The target is a bacterial DUF5615 domain-containing protein: MTLLFDENLSFRLVEQLADVYPHSLHVRDVGLTGQPDEEIWRYAMRQHCAIVTKDIDFYQRSMLRGAPPKDIWVRIGNATTRAIVDVLRSRFPSVQHFIAESDATFLELAPHD

The starting design is a 63-residue minibinder: MSRAELEKRRRMLKANIHQVKIMLDRMVRDPEGITLEQYKMTQNILAIFQQKLKETKEELAAQ

The two are predicted to dock like this:
């Protein structure tokens, strides 16, 4: 299970989540910084990554094209890197289920209920 | 489209409809950073998925 963090999220998430998500990547790590969303989408499809982003535009792609790749939209108020780490850690079972087993093509991560 | 493919599409549409309904509920409860255009687009997506699910169920029943 590999997450690909989009440019609008901190590259430090890779290190800070390595104990739970040990194979996660940031677009910087794979030479995609500044590339169009289409290139990020194609990379995620080829490399079997789930895209993680703050941007709703990947949700639109997911609706039109389906999966792969699966998309995780992070909509967390006060979206600090710490808050994103905390949500991804606490919701690991849900993220794992979504990527591995769910028929859904996208998942929204938001503050509680 | 084969029966197996139609059943997979039905499961995917049901799962996506569930996620869109959760998303819409959250947009109403916590609208910060959500534009009216984004909200209306998400409502339209729900309607499209619901229509596609209806069509998929009808095609399954016809087989």
């Amino acid at each position: 299970m590999t997450l690909l963090f989009d440019e609008n999220l901190s590259f430090r998430l890779v290190e800070q989540l390595a104990d739970v998500y040990p194979h996660s990547l940031h677009v910087r790590d794979v030479g995609l910084t500044g590339q169009p969303d289409e290139e990020i989408w194609r990379y995620a499809m080829r490399q079997h990554c789930a895209i993680v982003t703050k941007d709703i535009d990947f949700y639109q792609r997911s609706m039109l094209r389906g999966a792969p790749p699966k998309d995780i939209w992070v909509r967390i108020g006060n979206a600090t890197t710490r808050a994103i780490v905390d949500v991804l850690r606490s919701r690991f079972p849900s993220v794992q289920h979504f990527i591995a087993e769910s028929d859904a093509t996208f998942l929204e991560l938001a503050p509680h209920d | 489209m084969s029966r197996a493919e139609l059943e997979k599409r039905r499961r995917m549409l049901k799962a996506n409809i569930h996620q869109v309904k959760i998303m819409l509920d959250r947009m109403v409860r916590d609208p910060e950073g959500i534009t009216l255009e984004q909200y209306k687009m998400t409502q339209n997506i729900l309607a499209i998925f619901q229509q596609k699910l209806k069509e998929t169920k009808e095609e399954l029943a016809a087989q």

The site combines a helical patch of the target (I56, Y59, Q60, M63) with strand residues (W73, R75, F106, E108) and nearby loops. The binder's first helix runs from target D103 across F106 to E108, its loop meets target R75, and its second helix covers the helical patch. All structures and outcomes here are computed predictions, untested in the lab. Each round changes the best design so far, the incumbent.

Round 1: what do Q19N, I34L and T42I do?

Result: Predicted binding is about the same, so the starting design stays. N19 adds a hydrogen bond to the backbone of target F106, while L34 gives up the contact with target R75. Position 42 only grazes the target either way.

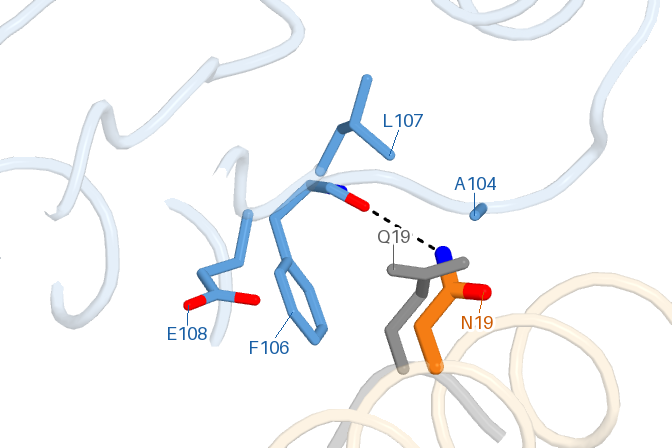
Q19N beside target F106 and L107, with the old side chain gray, the new one orange and target residues blue. Throughout, dashed lines are the polar contacts of just the one model drawn; the text counts only contacts that most of the models share.

Round 2: what about N16A, V20A and R26K?

Result: The set is predicted to impair binding severely. It removes N16's hydrogen bonds to target T105, trims a side chain touching target F106 and alters the salt-bridge partner of target E108. The binder cannot be placed reliably, so its new contacts are unknown.

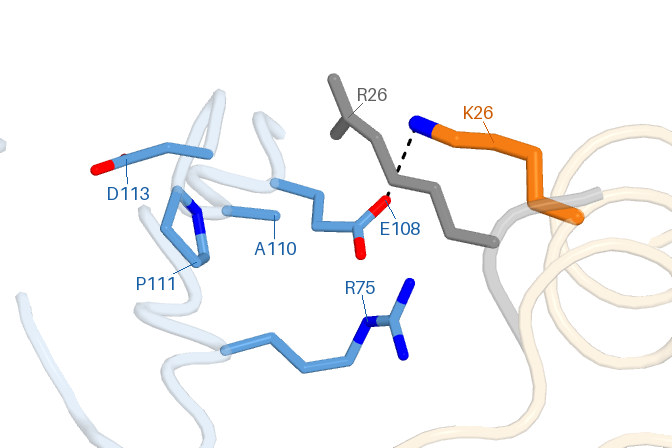
R26K near target E108, A110 and D113.

Round 3: how do V20T, M41L and F49L fare?

Result: They are predicted to improve binding greatly, and all three carry forward. Threonine is about valine's size but has a hydroxyl, and position 20 trades contact with target F106 for a hydrogen bond to Y59. L41 eases away from target Q60, L49 stays against target M63, and binder R26 no longer sits near the like-charged target R91. No single change can be credited.

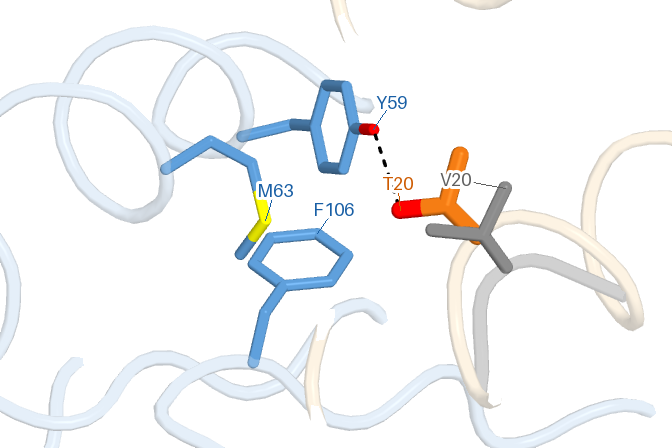
V20T among target Y59, M63 and F106.

Round 4: what follows from A15Q, I45E and L49V?

Result: Predicted binding is strongly impaired, and the incumbent stands. Q15 and V49 keep their predecessors' partners, but E45 loses isoleucine's contact with target M63. A charge is probably unwelcome beside that greasy side chain.

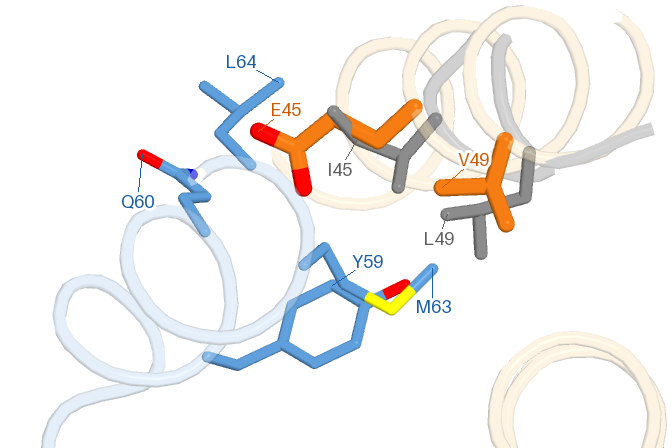
I45E and L49V facing target Y59, Q60, M63 and L64.

Round 5: where do K8R, I34F and K52R lead?

Result: These changes are predicted to impair binding sharply. Position 8 still has no steady partner, F34 keeps target W73 and R75, and R52 gains a hydrogen bond to the backbone of target L64. Binder D30 loses its backbone hydrogen bond to target R75, perhaps because the bulky ring shifts the loop.

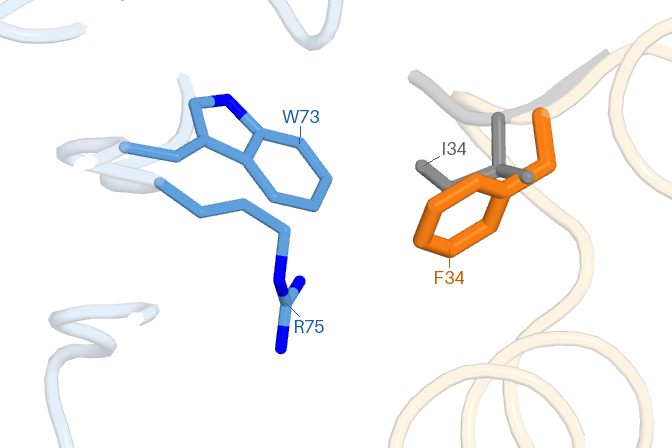
I34F with target W73 and R75.

Round 6: what happens with R26Y, I34D and I48M?

Result: A large impairment of binding is predicted. Y26 hydrogen-bonds to target H112 but forfeits arginine's salt bridges to target E108 and D113. D34 swaps packing against target W73 and R75 for a salt bridge to R75, and M48 reaches target M63 and L64. The gains apparently cannot cover the losses.

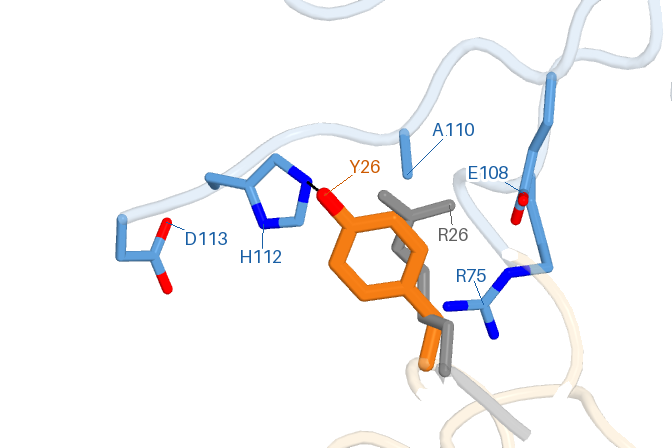
R26Y near target E108, H112 and D113.

Round 7: how about M23I, E32D and Q38E?

Result: The trio is predicted to impair binding. M23 touches target I56, Y59, W73, F106 and E108, whereas I23 retains only F106 and E108, suggesting that a shorter, branched chain lacks the reach. Positions 32 and 38 keep their contacts.

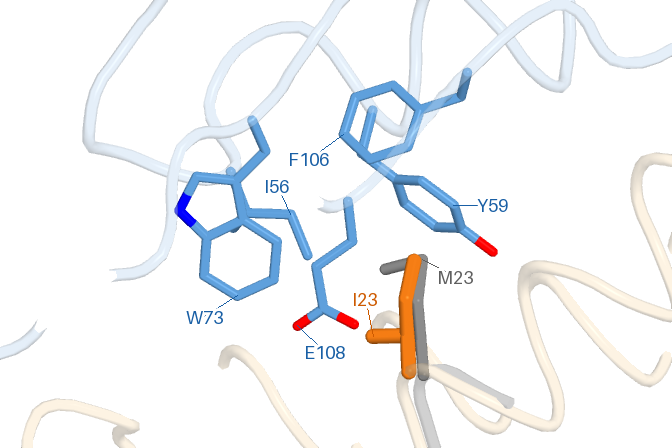
M23I amid target I56, Y59, W73, F106 and E108.

Round 8: what comes of T20M, M23W and L41A?

Result: Modelled binding is heavily impaired. M20 cannot make threonine's hydrogen bond to target Y59, W23 gains one to target E108 but leaves F106, and A41 loses touch with the target. Binder R26 and I34 also shed contacts, so the larger side chains may be crowding the interface.

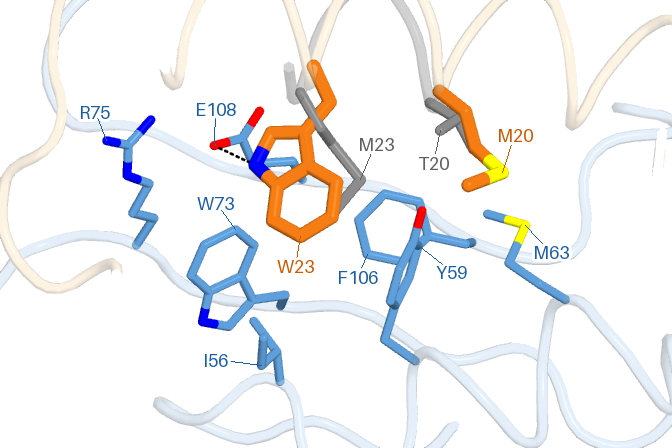
M23W and T20M with target Y59, M63, W73 and E108.

Round 9: what is the effect of N16T, R26D and L49M?

Result: They are predicted to impair binding greatly. D26 puts a negative charge beside target E108 and D113, likely turning attraction into repulsion. T16 keeps the hydrogen bond to target T105's backbone but not to its side chain, while M49 still meets target M63.

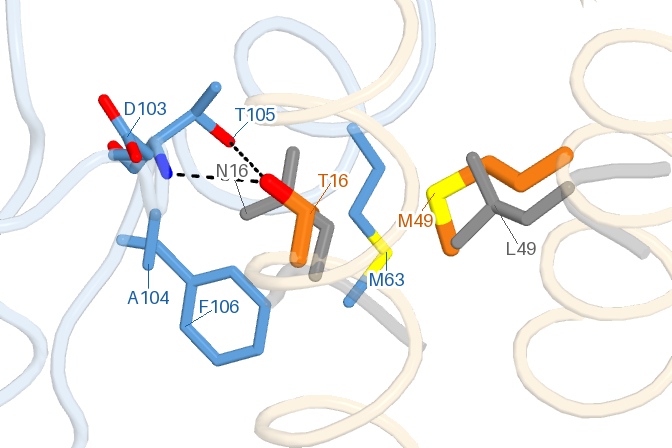
N16T and L49M near target M63, T105 and F106.

Round 10: what if M12N, M27E and I45K go in?

Result: Predicted binding suffers badly. N12 gains a hydrogen bond to the backbone of target D103, and position 27 remains peripheral. K45 shifts from target Q60 and M63 toward I56, and binder T20 loses its bond to target Y59. As in round 4, charge seems a poor fit at 45.

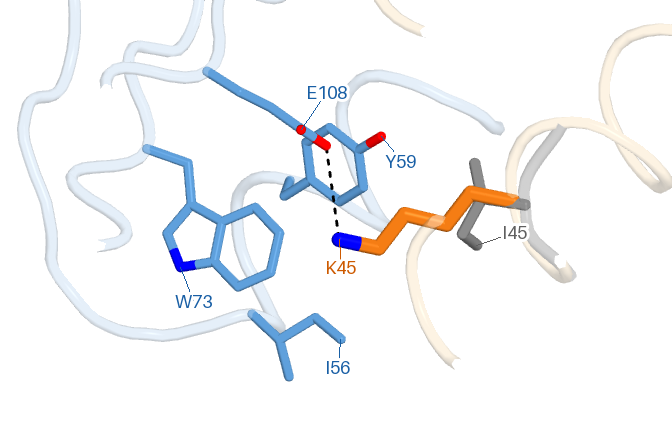
I45K near target I56 and Y59, with the old binder laid onto the new pose.

Round 11: how do R11W, M27N and I34V compare?

Result: The combination is predicted to impair binding steeply. W11 still touches target D103, but without a salt bridge. N27 gains a hydrogen bond to target R75, while the smaller V34 only brushes that residue and loses target W73.

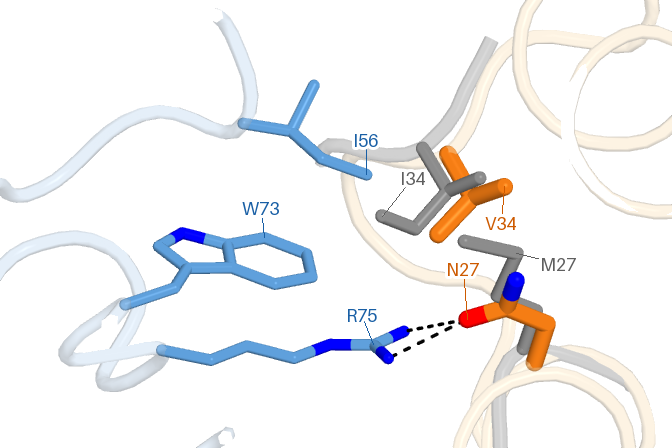
I34V and M27N beside target I56, W73 and R75.

Round 12: what do R11V, A15R and L41V bring?

Result: Binding is predicted to be far weaker. V11 loses target D103 altogether, and R15 bonds to that residue's backbone without restoring the salt bridge. Binder N16 loses its hydrogen bonds to target T105, possibly displaced by its larger neighbour. Position 41 still just skims target Q60.

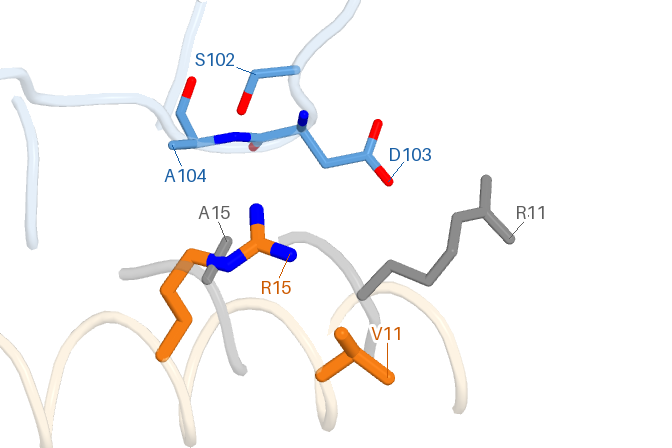
A15R and R11V by target S102, D103 and A104.

Round 13: what about Q19N, L49F and K57E?

Result: The set is predicted to improve binding and becomes the incumbent. Where Q19 made only glancing contact, N19 rests against target F106 and hydrogen-bonds to its backbone. Position 49 moves from target M63 to F106, and binder E57, like the lysine before it, has no steady partner. Binder T20 exchanges its bond to target Y59 for contact with M63. Q19N was also in the neutral first round, so any benefit may depend on its company.

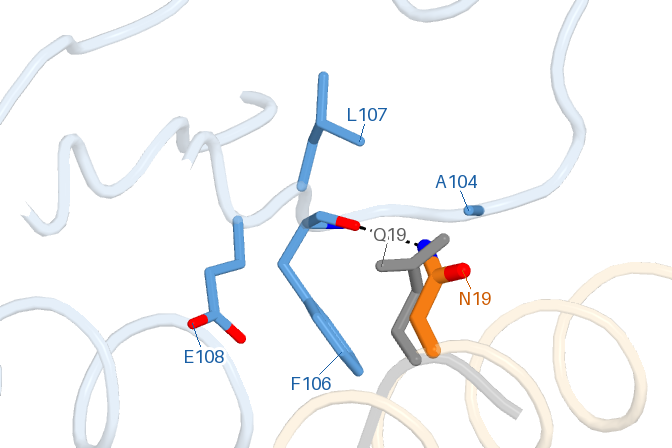
Q19N alongside target A104, F106, L107 and E108.

Round 14: how does the design respond to M12V, N19G and M27I?

Result: Predicted binding is greatly impaired, leaving the incumbent in place. G19 loses the hydrogen bond to target F106, and glycine may also loosen the helix. Position 12 slides from target T105 to D103, while 27 stays marginal.

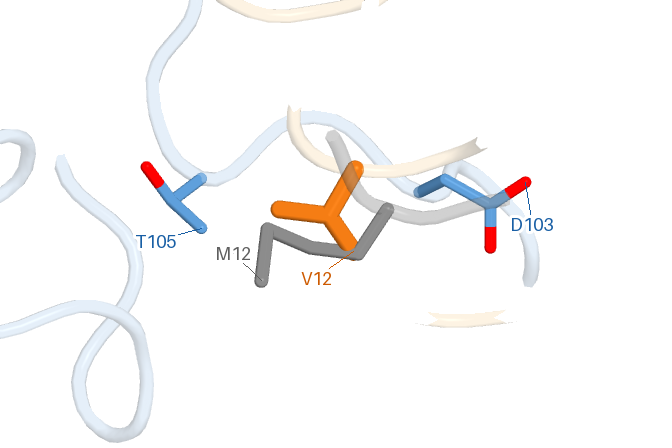
M12V with target D103 and T105.

Round 15: what happens with R11Q, M27V and E32A?

Result: Together they are predicted to impair binding severely. Neutral Q11 touches target D103 but loses the salt bridge. V27 and the backbone of A32 engage target R75 more closely, while binder M23 loses target I56 and M63.

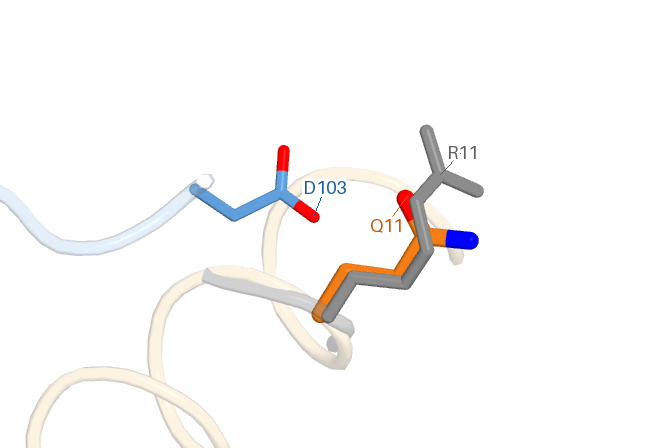
R11Q next to target D103.

Round 16: where do R11E, M23R and E32N lead?

Result: A large loss of binding is predicted, with no dependable placement of the binder. Plausibly, E11 repels target D103 and R23 brings charge into the hydrophobic patch that methionine filled. The old E32 had only a faint contact with target R75.

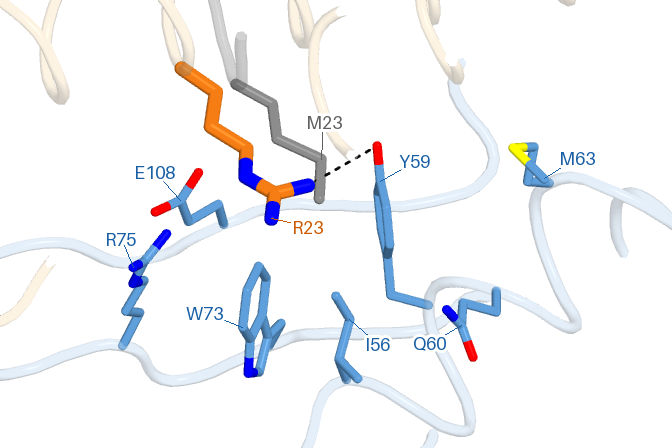
M23R among target I56, Y59, M63 and W73.

Round 17: what do R11K, A15Y and I45A do?

Result: They are predicted to impair binding drastically, and the complex is too uncertain to read new contacts from. A45 probably cannot span target Q60, M63 and L64 as isoleucine did, and Y15 may crowd target D103 and A104. K11 keeps the positive charge, but its own effect is unknown.

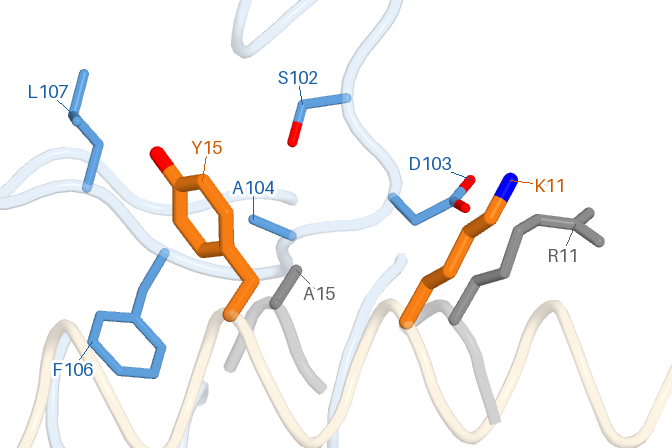
A15Y and R11K near target D103, A104 and F106.

The best design is the round 13 incumbent: MSRAELEKRRRMLKANIHNTKIMLDRMVRDPEGITLEQYKLTQNILAIFQQKLKETEEELAAQ

It carries Q19N, V20T, M41L and K57E, with position 49 back to phenylalanine. Its interface is modelled with confidence, and it is predicted to bind far better than the start.

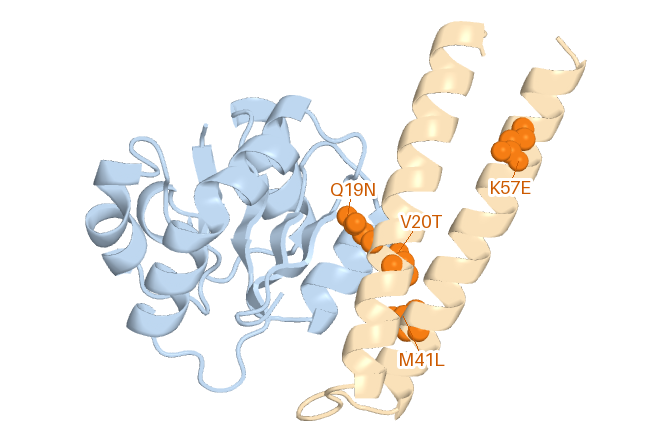
The final complex, with the target pale blue, the binder pale orange and side chains that differ from the start as orange spheres.

So what does this target want? Because changes always come in threes, each preference is an inference. On the binder's first helix, the predictions favor arginines at 11 and 26, the former facing target D103 and the latter target E108 and D113. Between them, they favor a small residue at 15, asparagines at 16 and 19 to hydrogen-bond with target T105 and the F106 backbone, a compact threonine at 20, and a flexible methionine at 23 reaching target I56, Y59, M63 and W73.

Elsewhere they favor hydrophobic side chains: isoleucine at 34 against target W73 and R75, isoleucine at 45 over target M63, and phenylalanine or leucine at 49. They argue against losing the positive charges at 11 and 26, placing charge at 23 or 45, adding bulk at 15, 20, 23 or 34, and stripping the hydrogen-bonding side chains from 16 and 19.